# Antibody variants against a Roadblock/LC7 domain protein

The target was a Roadblock/LC7 domain protein from Thermaceae.

Target sequence: MSRHEELQGVVRSLRQAVPELTGAMVASTDGLSLATDLPEAEAARAAAMAATALGLGKRIAQTSALGGLEEVVVRGREGYLVVYAAGEKGVLAVTAPMGANLGLIHLEARQAASRIAQILG

Starting antibody Fv, numbered sequentially along each chain: VH: QVQLVQSGAEVKKPGASVKVSCKGSGYNFEFAVLHWVRQAPGQRLEWIGEITAFRDEAKYNQKFKGRVTLTVDISASTAYMELSSLRSEDTAVYYCARLQLLDPFYYIGIWGQGTLVTVSS VL: DVVMTQSPLSLPVTPGEPASISCRSSQSVVDLLGFNLLNWYLQKPGQSPQLLIYGASNRASGVPDRFSGSGSGTDFTLKISRVEAEDVGVYYCMQSLELPKTFGQGTKVEIK

A model of the two together, with the target as the first chain:
């Protein structure tokens, strides 16, 4: 099974574990889309933005003495985008509507991010 | 710092093949997307194709489909372009180039030094 | 294929004077999210191309602020506010919305 197929499996399992998610994306820290349930036309931009948000979040956490970055949460009027580091090479991003259970999202997404880190080595 | 170093100049006869290498450093090659572009003497730049290293997946300019093959060797951090059935009009400088994340999208931003391929009888 | 048309093709300039290069595409190069997938490159004599402007108007890292890009859709402009000797070379626009990616003819900027 290719690493691409393993990552797609992680995306599917995460969506099953947290049904209220509206999208999931695995990217490299360079912003390349590696696996996602988003339409292909949107995937490249989503991957680039998620990687950028993670990089900025890490810098903010370091500069502000917040410790290691846990996640980046972008809360809009209609929902959330949450970004997690997946080891040194990977980025996990998920979208959810307003009112979503962020506690469950963080729990399941951190487990998925750990699995992604193992797959990317 | 990101670098792309290409193989040296080649002189070929019509009907032969040429394989140009492009070795990358300063970035995670497994997530690279490499483009190939050529420039015939006095002519504009012409896109040949691209290859996504993580998926080992190439897309080609239809003009070259059937004569060009793009490959990667991740362990050697090297991309290859092979052009077969050479003609005199294939005389050009061949460049490899890497996609670069420049928020909010990727752009071709890092170029190799070019490889002159001369096709003469 | 999307045809990219530059004008002028040759642009002799006096150092310290402004320069302006036009690029027009045969169809819109705006993606579904409203971004112009239009880049400008400079190829100095004997060198590979280097990125100057991405996304129509954003300067690449290390590019002096005398370079600026503008336009959207099908009509784009690269301006150099005060040309310097190091700016000589051939300038290309490139669209990256549609495959194959396509370049303009190039505009040769040289000191007169």

All structures and effects on binding are computed estimates, untested by experiment.

## Design 1

Together, heavy F31→I, F54→W and Y106→F and light F35→D greatly decreased predicted affinity relative to the starting design, the first incumbent. Heavy F31 (CDR-H1) and F54 (CDR-H2) had shared target L34 and L120, heavy Y106 (CDR-H3) had rested on target G31, A44 and A48, and light F35 (CDR-L1) had met target R45. The variant could not be placed reliably, and no single mutation could be blamed.

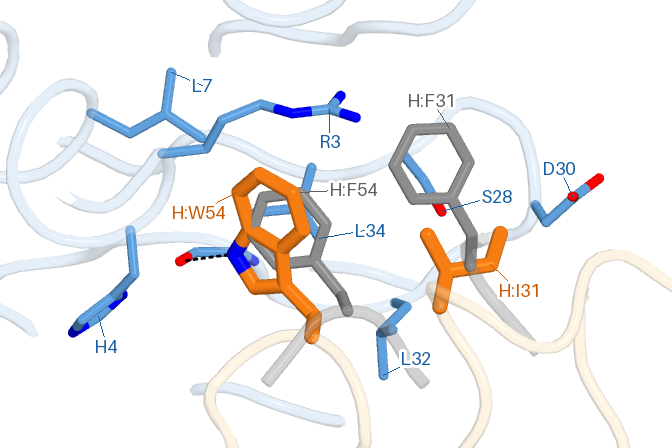
Heavy F54→W and F31→I, old side chains gray and new ones orange, near target R3, H4, S28 and L34 in blue. Throughout, dashed lines are the polar contacts of just the one model drawn; the description keeps to bonds found in a majority of the models.

## Design 2

The binder bearing heavy F31→M was predicted to engage the target far less tightly than the incumbent. The CDR-H1 ring had nestled among target S28, L34, K89 and L120, whereas methionine yielded no dependable pose. Since methionine is also hydrophobic, the site probably depended on phenylalanine's flat, rigid shape.

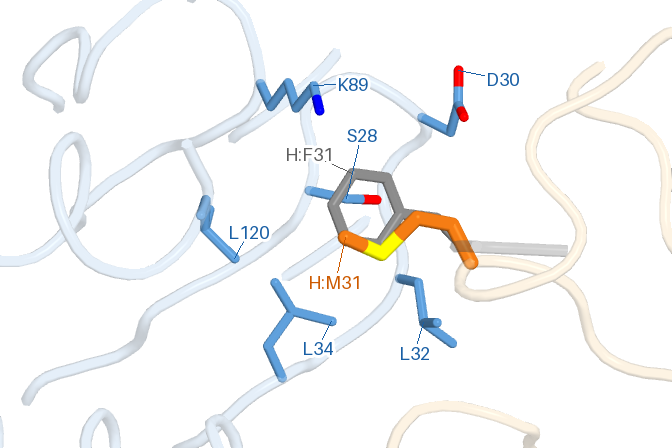
Heavy F31→M beside target S28, L34, K89 and L120.

## Design 3

For modelled binding, heavy F54→A was very harmful. This CDR-H2 phenylalanine had bridged target helix residues R3, H4 and L7 to target L34 and L120. With alanine, the binder's placement became uncertain, presumably because a methyl group could not cover that surface.

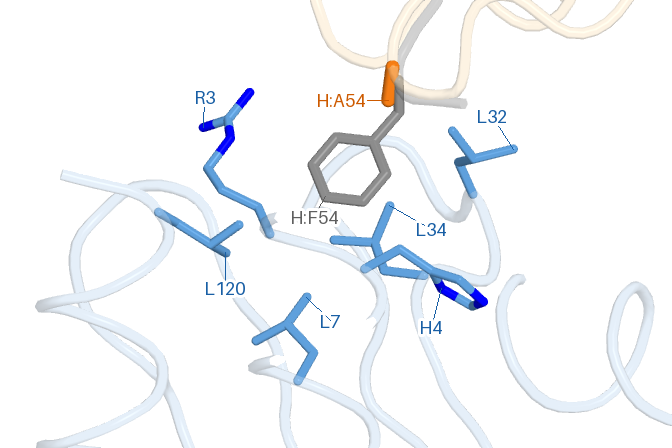
Heavy F54→A, overlaid on the incumbent's pose, with target R3, H4, L7, L34 and L120.

## Design 4

Combining heavy V33→D, T52→A, L101→W and P104→K sharply lowered computed affinity. Heavy V33 (CDR-H1) and T52 (CDR-H2) had leaned on target L32. In CDR-H3, heavy L101 had met target A48, and heavy P104 had grazed target R45, A48 and M49. No trustworthy pose emerged. Charge beside nonpolar surface or tryptophan's bulk might have hurt, but these effects were not separated.

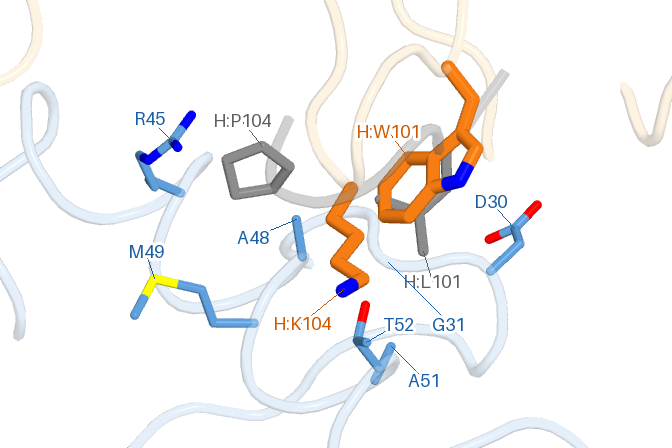
Heavy L101→W and P104→K near target D30, R45, A48 and M49.

## Design 5

With heavy P104→L, the binder was expected to hold the target more tightly than the incumbent did. Where proline had only skimmed the target helix, leucine settled against its A48, M49 and T52. Heavy Y106 gained a hydrogen bond to the target A48 backbone, although heavy F105 and light F35 lost their packing against target R45. Better nonpolar contact or a backbone freed from proline's ring could explain the gain. This design became the incumbent.

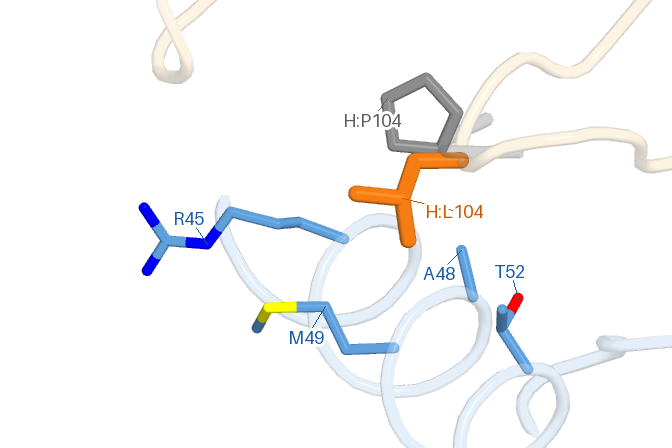
Heavy P104→L with target R45, A48, M49 and T52.

## Design 6

For predicted binding, heavy R55→F was beneficial. In the incumbent, this CDR-H2 arginine had hydrogen-bonded to the backbone of target S33. Phenylalanine instead lay against target H4 and L34, while neighboring heavy F54 lost contact with target L7. Burying a ring apparently outweighed the lost interactions, and the mutation was carried forward.

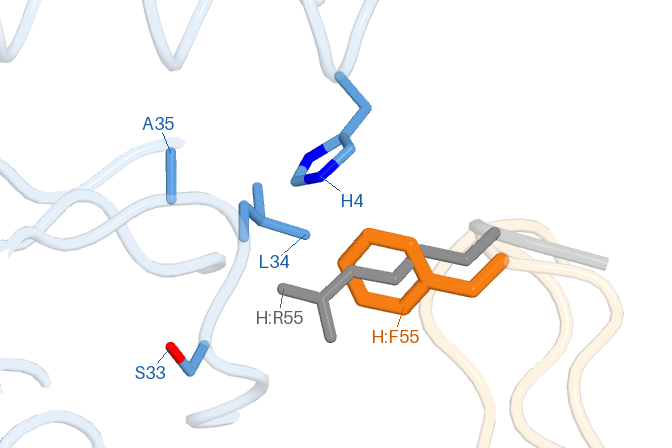
Heavy R55→F beside target H4, S33 and L34.

## Design 7

Within CDR-H3, heavy L101→F decreased predicted affinity. Leucine had touched target D30 and A48; phenylalanine kept both and also reached target G31 and A51, while heavy L104 picked up contact with target A48. These added contacts did not explain the decline, though the ring may have been an awkward fit.

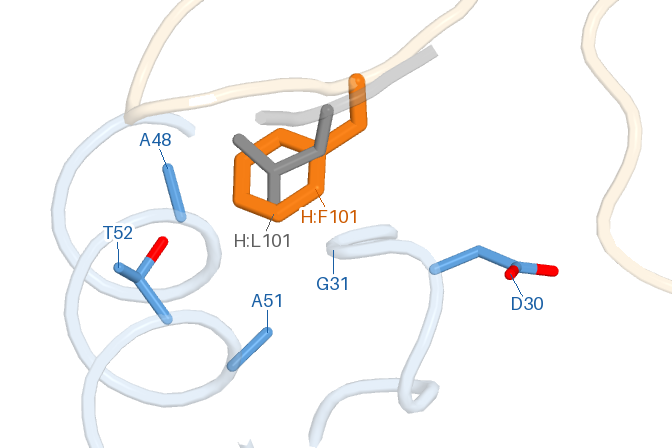
Heavy L101→F among target D30, G31, A48 and A51.

## Design 8

The binder carrying heavy F55→N engaged the target less tightly than the incumbent in the prediction. Asparagine gave up the packing against target H4 and L34 and found no lasting replacement. Heavy F54 recovered target L7, but that seemed worth less than a ring at heavy position 55.

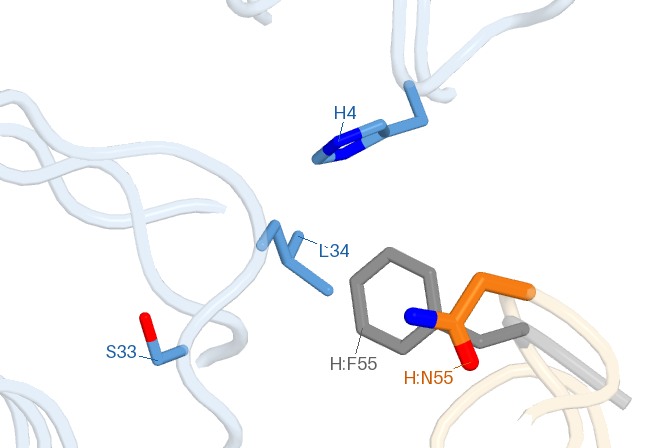
Heavy F55→N near target H4, S33 and L34.

## Design 9

For computed binding, the combination of heavy L34→M, F55→Y and L101→F with light V30→L was harmful. Heavy Y55 preserved the packing against target H4 and L34 and added hydrogen bonds to the backbone of target S33 and L34. Heavy F101 again extended to target G31 and A51, while the other mutated positions made no stable contact before or after. Having hurt on its own, heavy L101→F was a plausible cause, which left the tyrosine's value unresolved.

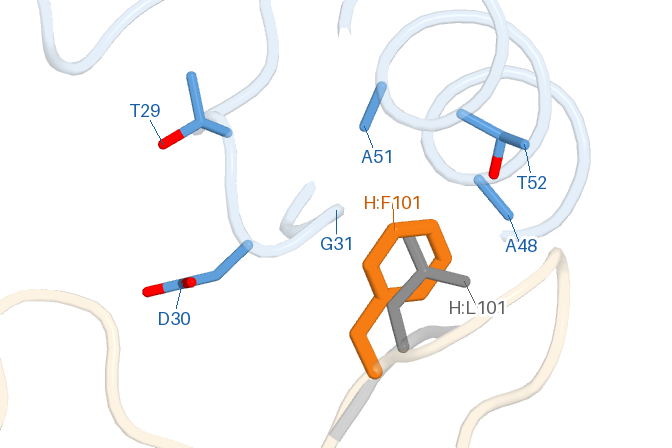
Heavy L101→F with target D30, G31, A48 and A51.

## Design 10

In CDR-H2, heavy F54→S greatly reduced modelled affinity. Phenylalanine had covered target R3, H4 and L34, whereas serine merely brushed target L32 and L34. Together with the alanine result, this suggested that the position needed a large side chain to fill the space.

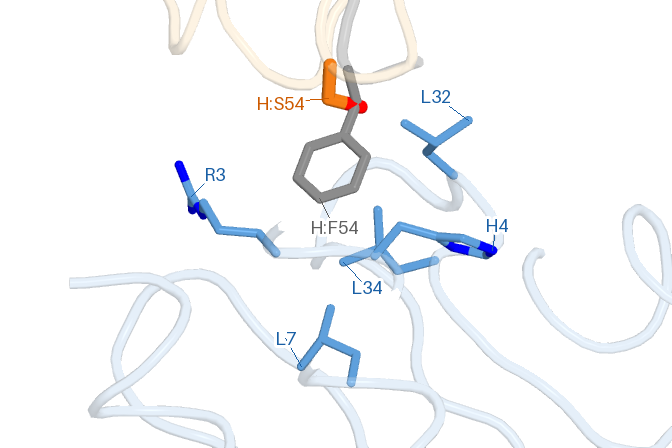
Heavy F54→S beside target R3, H4, L32 and L34.

## Design 11

The binder bearing heavy L101→N was expected to bind less tightly than the incumbent. Asparagine traded packing against target D30 and A48 for a hydrogen bond to the target D30 backbone. Heavy Y106 lost its hydrogen bonds to the backbone of target A44 and A48. Renewed contacts from heavy F54 to target L7 and L120, and from heavy F105 to target R45, did not compensate. Leucine may have helped seat CDR-H3 against the helix.

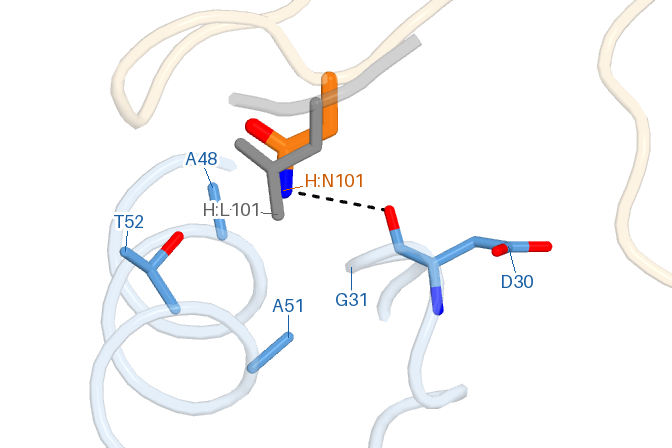
Heavy L101→N near target D30, G31 and A48.

## Design 12

For predicted binding, heavy A32→S, L99→I and L104→F with light V29→L were jointly harmful. Only heavy position 104 steadily touched the target. Its new ring still met target M49 and T52, but its backbone hydrogen bond moved from target T52 to R45, and heavy L101 lost target D30. The ring may have shifted the loop, although indirect effects of the other mutations were also possible.

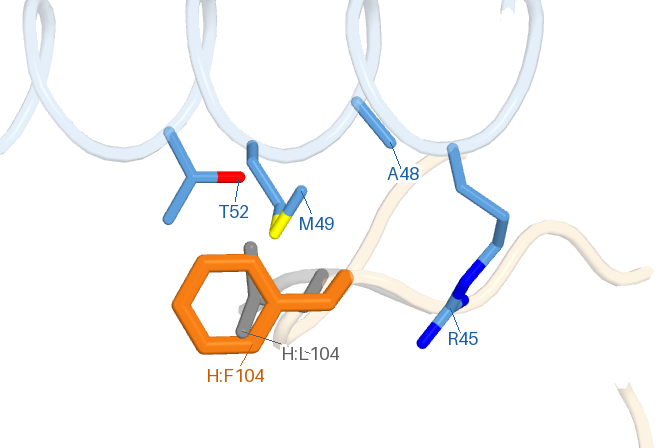
Heavy L104→F with target R45, A48, M49 and T52.

## Design 13

Within CDR-L1, light L37→E left computed affinity about the same. Leucine had made no persistent target contact, and glutamate formed a salt bridge with target R45. The cost of stripping water from the charges may have cancelled their attraction. The incumbent was retained.

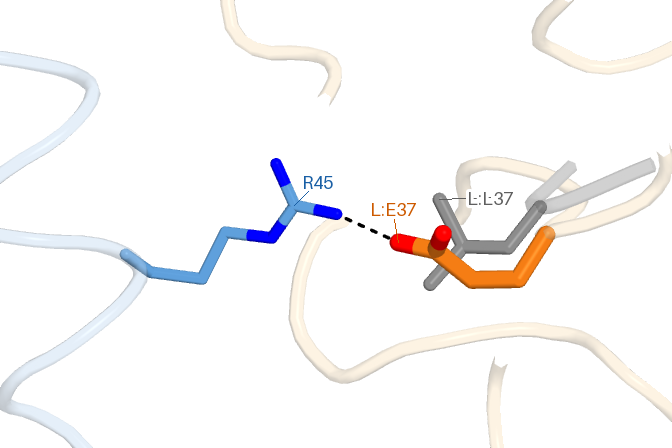
Light L37→E beside target R45.

## Design 14

The binder bearing heavy N28→D and Y107→V with light L33→F and E98→Q was predicted to engage the target more tightly than the incumbent. Heavy position 28 (CDR-H1) still only grazed target D30 and K89, and light position 33 (CDR-L1) still lay against target R45. Heavy position 107 (CDR-H3) and light position 98 (CDR-L3) remained without steady contacts. Heavy D103 gained a backbone hydrogen bond to target T52, but the contacts singled out no mutation as the cause. All four were carried forward.

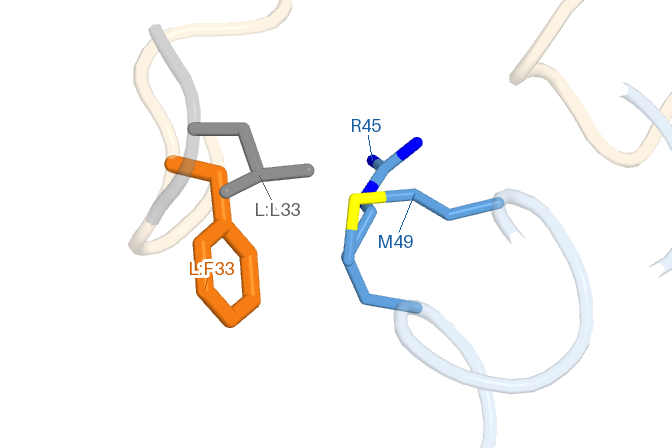
Light L33→F near target R45 and M49.

## Design 15

For modelled binding, the reversion light F33→L was essentially inconsequential. Either side chain rested on target R45, and heavy Y106 added packing against target G31. The preceding gain therefore probably did not require this ring, although the incumbent kept it.

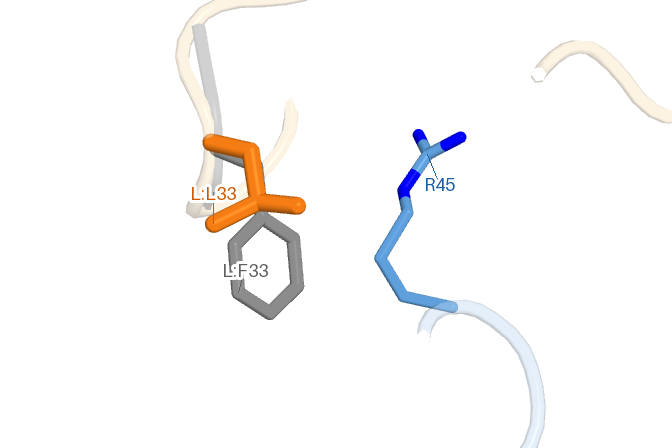
Light F33→L beside target R45.

## Design 16

In CDR-H1, heavy F31→H greatly decreased predicted affinity. Histidine retained target S28, L34 and K89 but lost target L32 and L120, while heavy Y106 gained packing against target G31. A smaller, more polar ring apparently served this leucine-rich patch poorly, so flatness alone seemed insufficient.

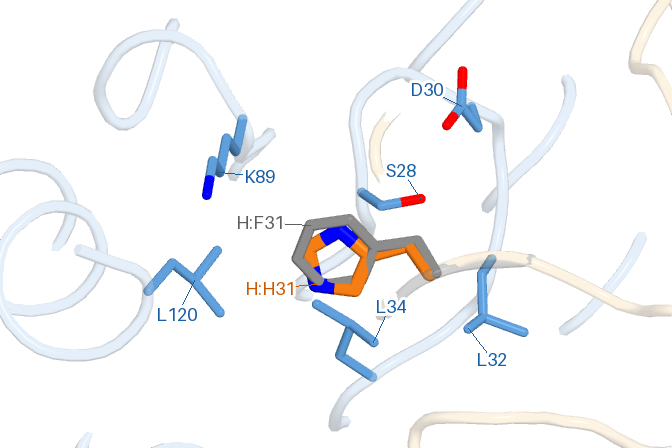
Heavy F31→H among target S28, L32, L34, K89 and L120.

## Design 17

With heavy L104→V, the binder was expected to hold the target about as tightly as the incumbent did. Valine kept the backbone hydrogen bond to target R45 and the contact with target M49, but no longer reached target T52. Heavy Y106 again gained packing against target G31. Leucine's extra reach thus seemed dispensable, though the incumbent stayed unchanged.

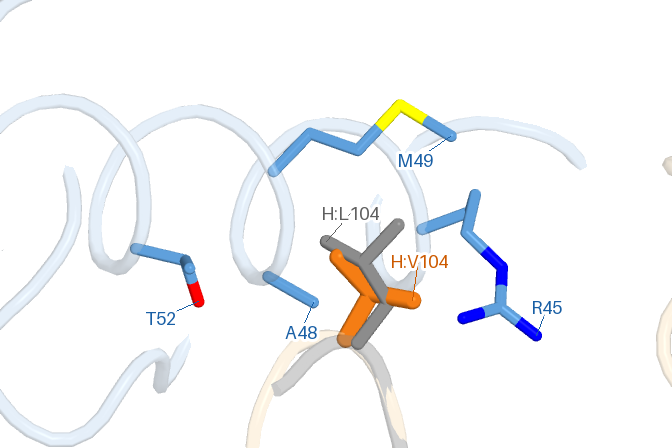
Heavy L104→V with target R45, M49 and T52.

## The best design and what the target favored

Design 14 ranked best overall, with predicted binding far better than the start's. It carried heavy N28→D, R55→F, P104→L and Y107→V, plus light L33→F and E98→Q.

Final sequence: VH: QVQLVQSGAEVKKPGASVKVSCKGSGYDFEFAVLHWVRQAPGQRLEWIGEITAFFDEAKYNQKFKGRVTLTVDISASTAYMELSSLRSEDTAVYYCARLQLLDLFYVIGIWGQGTLVTVSS VL: DVVMTQSPLSLPVTPGEPASISCRSSQSVVDLFGFNLLNWYLQKPGQSPQLLIYGASNRASGVPDRFSGSGSGTDFTLKISRVEAEDVGVYYCMQSLQLPKTFGQGTKVEIK

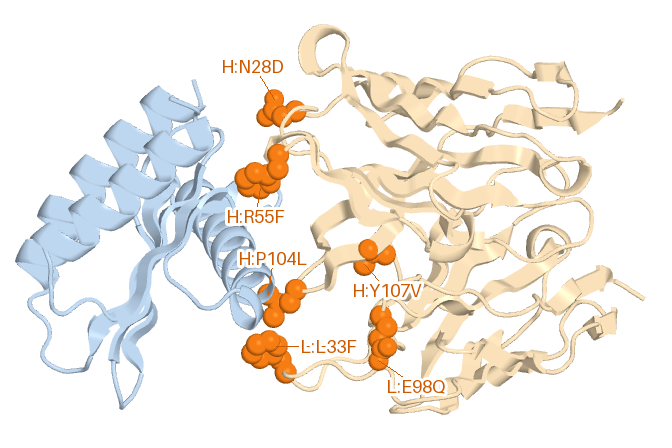
The final complex, with the target pale blue, the binder pale orange and side chains differing from the start as orange spheres.

The predictions favored a cluster of phenylalanines around target L34. Heavy F31 covered the patch that included target L32 and L120, while heavy F54 and F55 reached target H4. Methionine or histidine at heavy 31 and small residues at heavy 54 were very costly, and asparagine at heavy 55 was also unfavorable.

Along the target helix from A44 to T52, the predictions favored moderately sized aliphatic side chains: leucine over phenylalanine or asparagine at heavy 101, and leucine or valine rather than proline at heavy 104.

The confidently modelled final interface also included salt bridges from heavy E30 to target R3 and K89, hydrogen bonds from heavy Y106 to the target backbone, and light F35 against target R45, although none of these residues was varied alone. Light position 33 accepted leucine or phenylalanine, and an added salt bridge to target R45 brought no clear benefit. Overall, the predictions favored well-fitted nonpolar packing and disfavored trading it for small polar side chains.